Side chains at the interface of a minibinder and PduH

The surface that this binder covers on the PduH protein of Streptococcus is made largely of loops, with parts of helices and strands among them. It includes a segment near the start of the target chain and presents a mixture of aromatic rings, aliphatic side chains, polar groups and exposed backbone. The binder, a miniprotein of 76 residues, meets it mainly with its second and third helices.

Target sequence: MPMFYQATKPVILIYKLGKVPEDKLTQLELGMEEEGIPFLKETIELSSESIVSLAHQAAQTSPLSVGLAINEREIVLHYRNLQTEQFFYRLSDYPNQSNRSLRILGTNAAKLVKGTPLIQDSALETSF

Starting binder sequence: DELEELYQELLQIEDDAEYAAKFDEFAFIFLEEADNAEEITDELERKFNMYMELFEEYQKHQDNLIKEIIKELFGD

A model of the two together, with the target as the first chain:
Amino acid sequence: MPMFYQATKPVILIYKLGKVPEDKLTQLELGMEEEGIPFLKETIELSSESIVSLAHQAAQTSPLSVGLAINEREIVLHYRNLQTEQFFYRLSDYPNQSNRSLRILGTNAAKLVKGTPLIQDSALETSF
Amino acid sequence: DELEELYQELLQIEDDAEYAAKFDEFAFIFLEEADNAEEITDELERKFNMYMELFEEYQKHQDNLIKEIIKELFGD
């Protein structure tokens, strides 16, 4: 069983920092599950890097080229082949955002994997 | 076999979205098969080589689709 094929297992990668409200994380995950795209969560204990940079690192590590980073206040969605400052979406103050916005963000992560049209939501900020 | 059929289909697909969707089917079947394998056979190795070839091409298709998404949503 070649070890390198295991490194290409097709998942969206989610980096978690700090205490993340599980009810909100569940909504994000449901968006990806409903689109049929698997994900893997990894806890980052301590980092001096910005949440945007960590999301980009997740995207660069993900075999599906899509990554997210989530801390106590915000979630960032990123794609491998972009500049670090070119995040796709940021959801600021997500503990106070609707579950619908969390679900849409997860759905959009899956849609980036598929390369299909994204769902717009006014709570989602873009760098573009 | 199913992987060989998907591989041949993927070789003929030019459309970015169509390729990405079909590759997802191939990857799901291959990775499940590889996860269940007890040893590396010549057949498994051949299928892995197909997967890696298709995966490299998939990344180019994905990049194209993302460029189009950015263009359509955020500007010309």

Nothing here is measured in a laboratory: both the structures and the effect of each mutation are computed. Each step changes the working design, meaning the best variant so far, and is judged against it.

The first step is I to Y at position 66, in the binder's third helix, where the isoleucine nestles against target Y79, F88 and L112. After this mutation, the predicted affinity for the target is far lower. The variant cannot be placed on the target with confidence, so its contacts are unknown. Tyrosine is probably too bulky for a space that suits a compact hydrophobic side chain, and I66 stays.

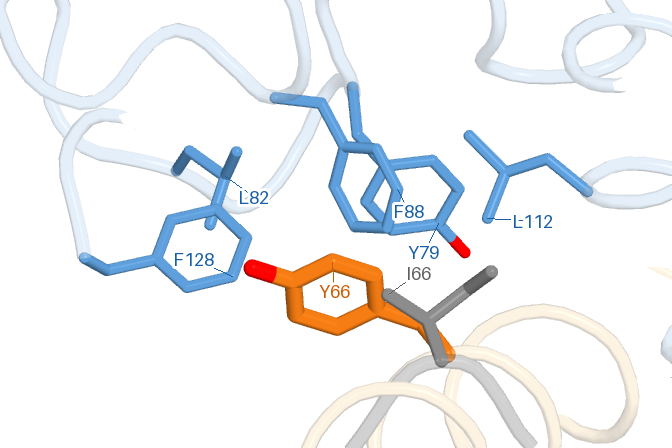
The mutation I to Y at position 66, with the old side chain in gray, the new one in orange, and target residues, including Y79, F88 and L112, in blue. In every panel, a dashed line is a polar contact in that particular model; a bond that most other predictions lack is treated as absent in the text.

Next comes A to Q at position 20, in the second helix, where the alanine only grazes target K114. Set against the working design, the variant is predicted to be an equivalent binder. The glutamine reaches the backbone of target V113 with a hydrogen bond, but the cost of ordering a flexible side chain may cancel that gain. The alanine is retained.

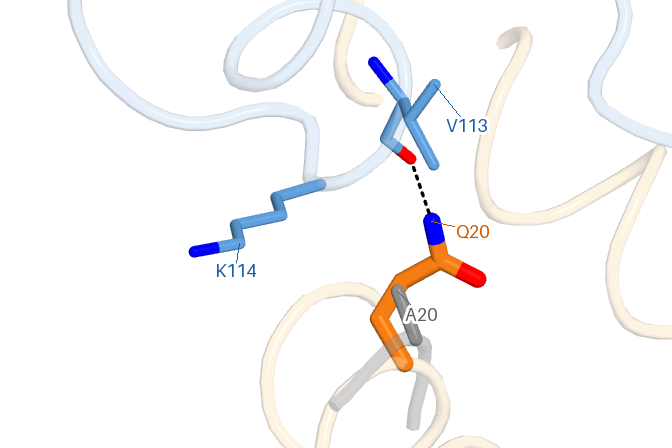
The mutation A to Q at position 20, with target V113 and K114.

The mutation R to K at position 46 changes a third-helix residue that has no persistent contact with the target. In the prediction, this variant behaves much like the working design. Lysine makes no lasting contact either, and exchanging one positive side chain for another outside the interface presumably changes little. R46 remains.

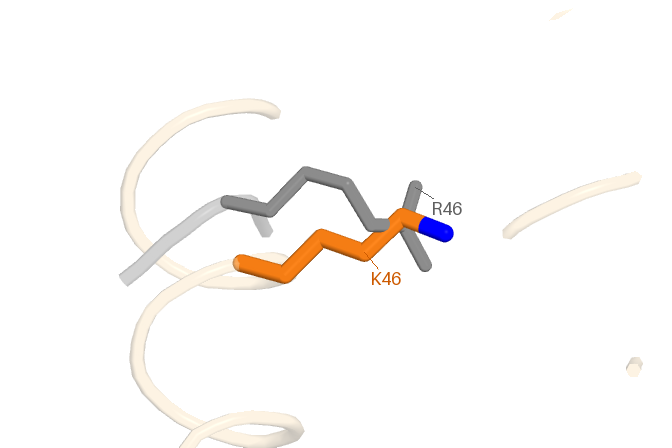
The mutation R to K at position 46, with no target residue near enough to be drawn.

Nearby in the same helix, F to Y at position 48 alters a ring that rests on target F4 and Y5. With this mutation, the computed affinity is about the same. The tyrosine still lies against target F4 and forms a hydrogen bond to T8, but no longer packs against Y5. This looks like an even trade, and the working design keeps F48.

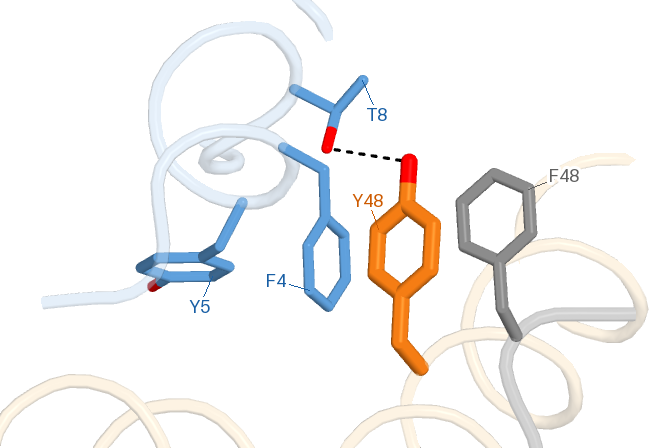
The mutation F to Y at position 48, with target F4, Y5 and T8.

The next step is D to Q at position 63, in the third helix. The aspartate forms a salt bridge with target R80, hydrogen bonds to Y79 and N81, and leans on N81, while its backbone also bonds to Y79. The variant is predicted to be a weaker binder than the working design. Glutamine merely brushes target Y79 and N81. Binder Q62 loses its bond to target S65 and its packing against Y79, and binder I66 parts from target F88, although binder L31 gains contact with target K9. The short, negatively charged aspartate probably helps seat this whole stretch of helix, and it is kept.

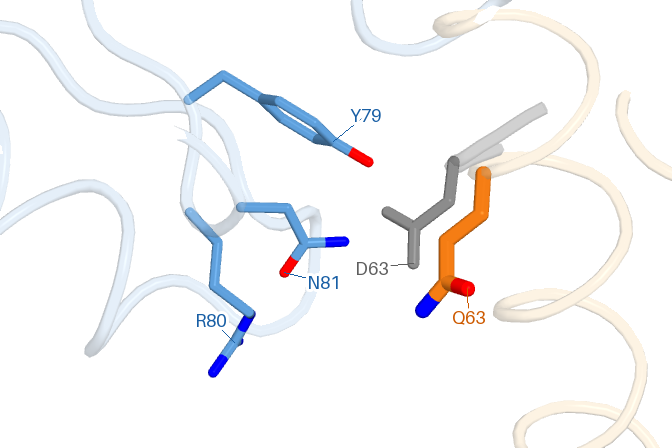
The mutation D to Q at position 63, with target Y79, R80 and N81.

Its neighbor is changed by Q to Y at position 62. This glutamine hydrogen bonds to target S65 and Y79 and to the backbone of L64 and V113, and it also lies against Y79. Modelled binding falls far behind that of the working design, and no reliable arrangement of the complex emerges. A glutamine amide can donate and accept hydrogen bonds in several directions, a role that a large ring tipped with a hydroxyl is unlikely to fill in the same space. Q62 stays.

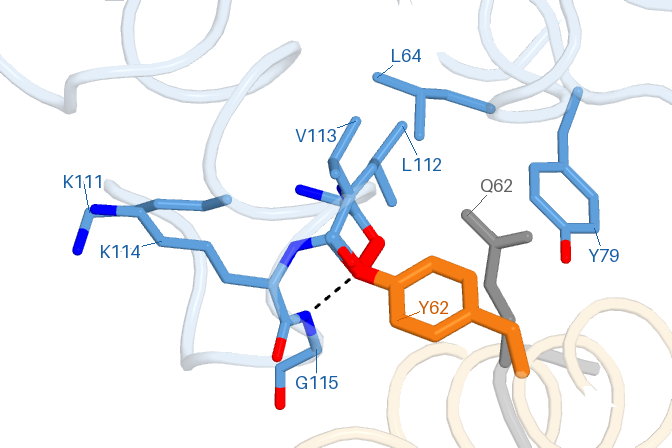
The mutation Q to Y at position 62, with target residues including L64, Y79, L112 and V113.

Near the end of the third helix, L to Q at position 73 replaces a leucine that touches target L118. After this mutation, the predicted affinity is higher. The glutamine preserves that contact, adds packing against target P117 and hydrogen bonds to the backbone of L118. Elsewhere, binder Q59 gains a bond to the backbone of target P63, and binder F74 reaches target L118. The likely advantage is that glutamine can lie along this loop while also satisfying its backbone. Q73 enters the working design.

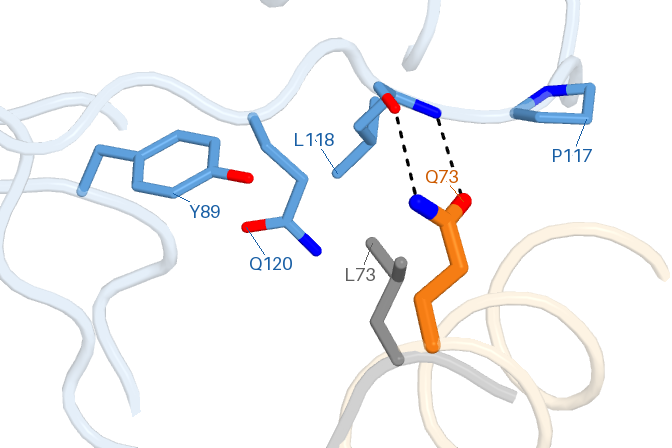
The mutation L to Q at position 73, with target Y89, P117, L118 and Q120.

In the second helix, D to T at position 35 replaces an aspartate that hydrogen bonds to target Y5. Compared with the working design, the variant is expected to bind about equally well. Threonine hardly reaches Y5, and the bonds from binder Q59 and Q62 to the target backbone at P63 and L112, respectively, also disappear. These interactions apparently contribute little here. The mutation is not carried forward.

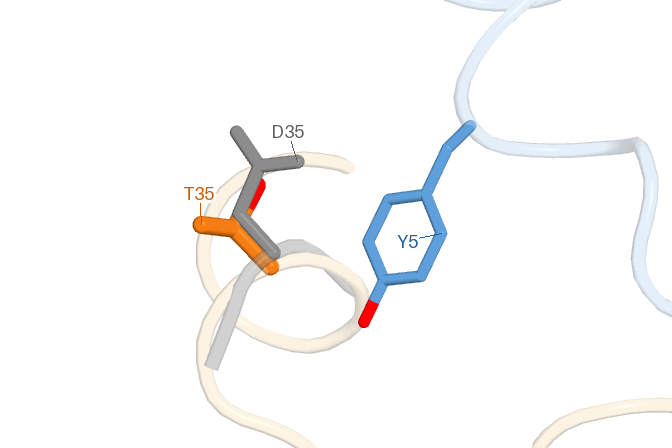
The mutation D to T at position 35, with target Y5 and the old binder superimposed on the new pose.

The mutation F to E at position 74 concerns a third-helix ring that sits among target F88, Y89, L118, T126 and F128. This variant is modelled as a severely compromised binder. Of those partners, glutamate keeps only F128. Binder Q73 shifts from target P117 to F128, binder I69 loses target T116, and binder Q59 loses its bond to the target backbone. A charged carboxylate is probably a poor substitute for a ring in this largely hydrophobic patch, and F74 is retained.

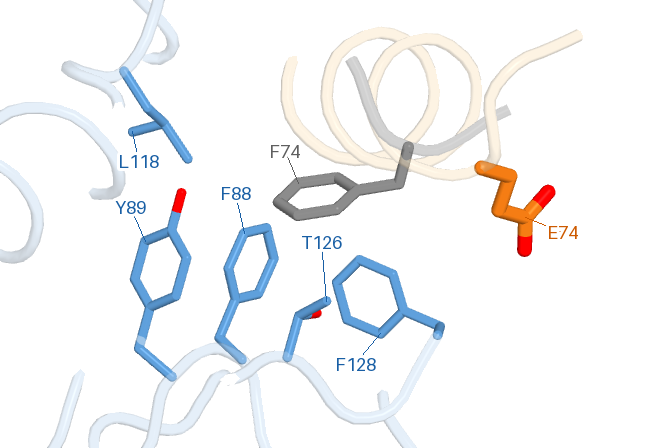
The mutation F to E at position 74, with target F88, Y89, L118, T126 and F128.

The following step, Q to I at position 73, replaces the glutamine that lies against target P117 and L118 and bonds to the L118 backbone. Predicted binding trails that of the working design. Isoleucine touches only L118, with no hydrogen bond, and binder F74 loses its own contact with that target residue. Since both leucine and isoleucine rank below glutamine, the site seems to reward a polar tip over hydrophobic bulk alone. Q73 stays.

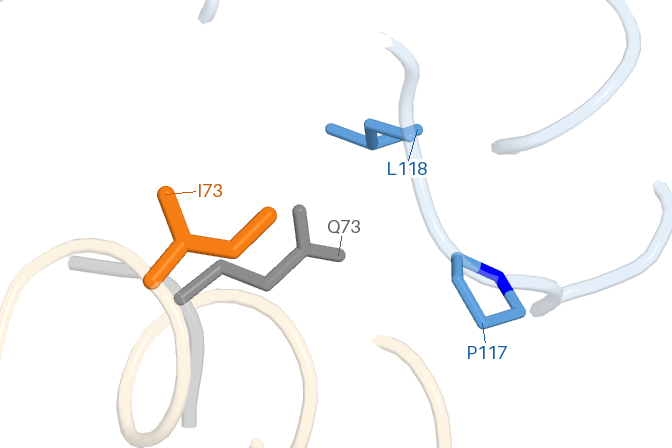
The mutation Q to I at position 73, with target P117 and L118.

One helical turn earlier, I to S at position 69 changes a side chain that covers target G115, T116 and L118. After the mutation, the computed affinity is far lower. Serine contacts only G115, and binder Q62 loses its hydrogen bonds to target S65, Y79 and the L64 backbone. The isoleucine therefore appears both to bury surface and to steady the helix for polar contacts some distance away. It remains in place.

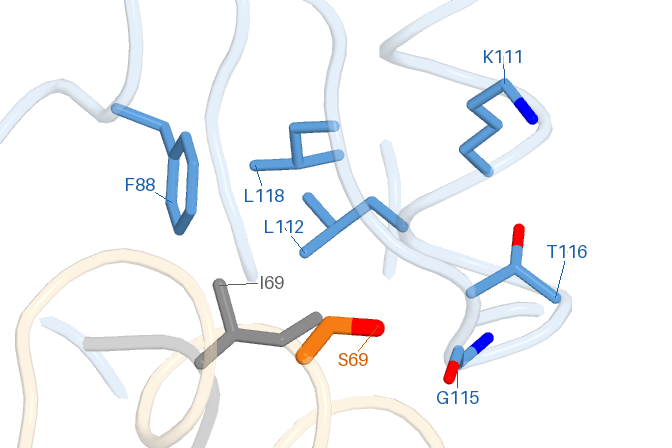
The mutation I to S at position 69, with target residues including G115, T116 and L118.

Back in the second helix, L to W at position 31 replaces a leucine that rests on target Y5 and P10. Set against the working design, the variant is predicted to be a stronger binder. Tryptophan spreads across target Y5, T8, K9 and P10. Binder I40 and L44 also come against target Y5, and binder Y58 against target L64, although binder Q59 gives up its bond to the target P63 backbone. The broad ring probably covers this segment more fully than leucine can. W31 is carried forward alongside Q73.

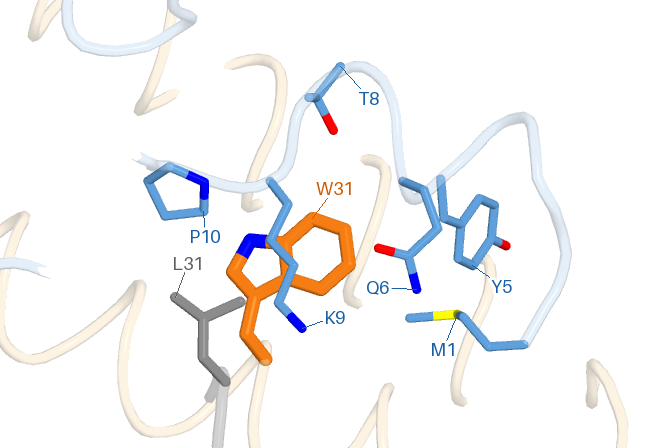
The mutation L to W at position 31, with target residues including Y5, T8, K9 and P10.

Next is F to V at position 48, where the phenylalanine still meets target F4 and Y5. In the prediction, this variant behaves as a poorer binder. Valine keeps Y5 but loses F4. Binder I40 also separates from target Y5, and binder Q62 loses its bond to the backbone of target L112. Because tyrosine is tolerated here and valine is not, the reach of an aromatic ring seems to matter. F48 is kept.

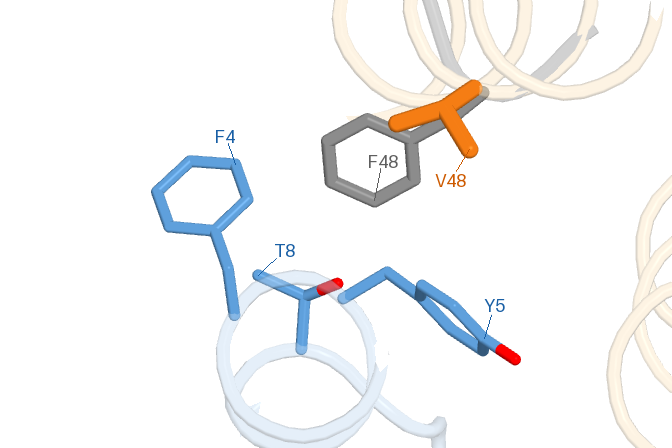
The mutation F to V at position 48, with target F4, Y5 and T8.

The mutation D to L at position 24 changes a second-helix aspartate that makes only glancing contact with target I37. Predicted binding far surpasses that of the working design. Leucine settles against target V113 and K114, and binder F28 now packs against target P10, I37 and P38, while binder Q62 loses its bond to the target V113 backbone. A plausible reading is that replacing a charge beside nonpolar surface lets the second helix fit more closely. L24 joins W31 and Q73 in the working design.

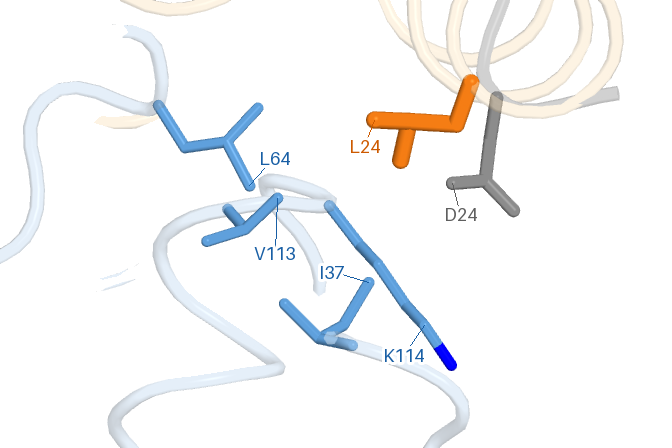
The mutation D to L at position 24, with target I37, L64, V113 and K114.

In the third helix, F to Y at position 55 adds a hydroxyl to a ring that lies on target P63. After this mutation, the expected affinity is essentially unchanged. Tyrosine keeps the packing and hydrogen bonds to the P63 backbone, but that bond may only replace one the backbone would otherwise make with water. F55 stays.

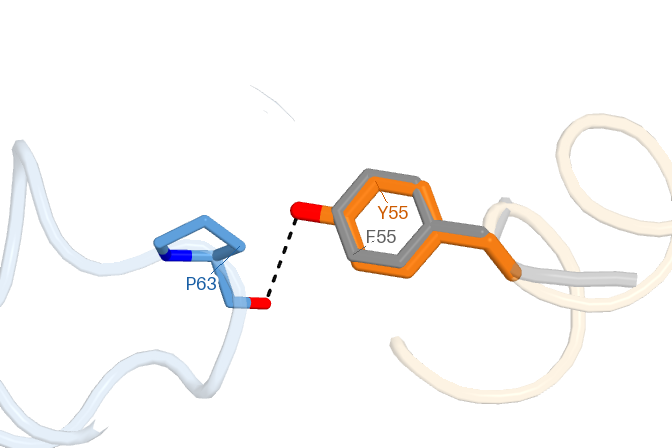
The mutation F to Y at position 55, with target P63.

The mutation F to Y at position 48 now recurs in the updated working design, where the phenylalanine contacts only target Y5. The variant is again predicted to be an equivalent binder. As before, tyrosine lies against target F4 and hydrogen bonds to T8, which suggests that the two rings serve about equally well through different contacts. The phenylalanine remains.

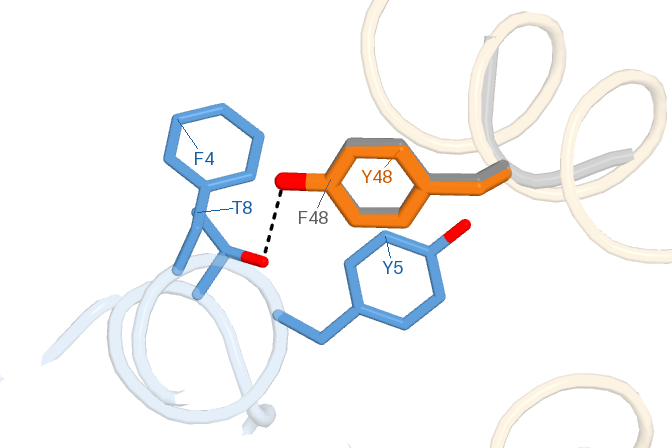
The mutation F to Y at position 48 in the updated design, with target F4, Y5 and T8.

With W to Y at position 31, the change falls on the tryptophan that spans target Y5, T8, K9 and P10. Modelled binding resembles that of the working design. Tyrosine covers the same residues and hydrogen bonds to target T8 and the Y5 backbone, while binder A27 gains contact with target P10 and binder I40 with target F4. Either broad ring appears to supply the coverage that leucine lacks, with no clear further benefit from the new bonds. W31 is retained.

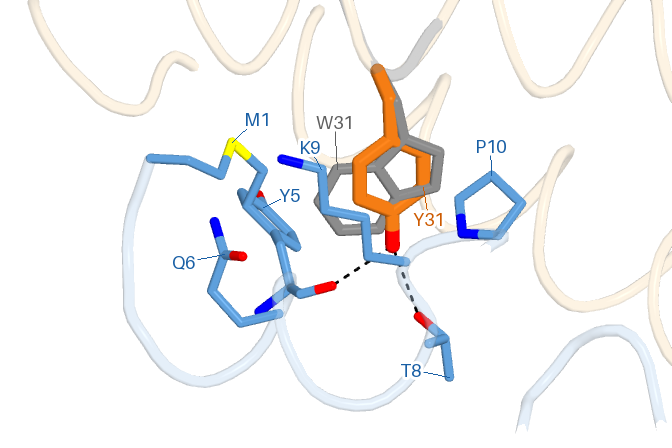
The mutation W to Y at position 31, with target residues including Y5, T8, K9 and P10.

The best design of the series thus carries D to L at position 24, L to W at position 31 and L to Q at position 73. It is predicted to bind far better than the starting design, and its interface is modelled with confidence.

Final binder sequence: DELEELYQELLQIEDDAEYAAKFLEFAFIFWEEADNAEEITDELERKFNMYMELFEEYQKHQDNLIKEIIKEQFGD

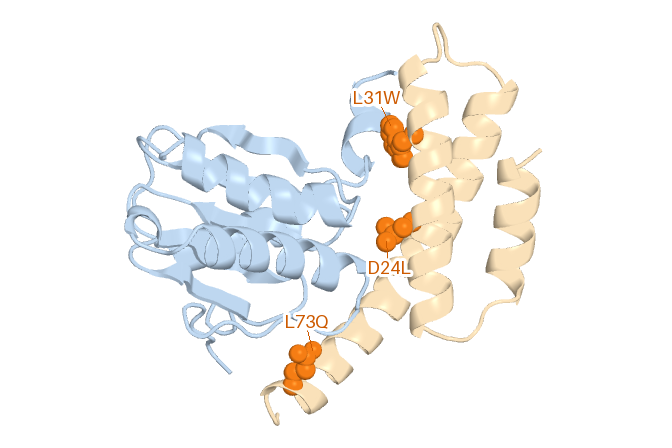
The whole final complex, with the target in pale blue, the binder in pale orange and the side chains that differ from the start as orange spheres.

For this target, the predictions favor a third helix that combines well-placed polar groups with hydrophobic packing. Binder Q62 and D63 supply an amide and a short acidic side chain for the region around target S65, Y79, R80 and N81. Binder I66, I69 and F74 supply branched aliphatic groups and an aromatic ring for the surface around target F88, L112, L118 and F128. At binder position 73, glutamine is preferred, probably because it can both pack and bond to the target backbone. On the second helix, the predictions favor a nonpolar leucine at position 24, facing target V113 and K114, and tryptophan or tyrosine at position 31, over the target segment from Y5 to P10. Either phenylalanine or tyrosine serves at binder positions 48 and 55.

The same predictions argue against a bulky tyrosine at binder position 62 or 66, a small side chain at 48 or 69, an acidic one at 24 or 74, glutamine in place of the aspartate at 63, and a purely aliphatic residue at 73. An added hydrogen bond, as at positions 20 and 55, is not by itself enough to raise the predicted affinity.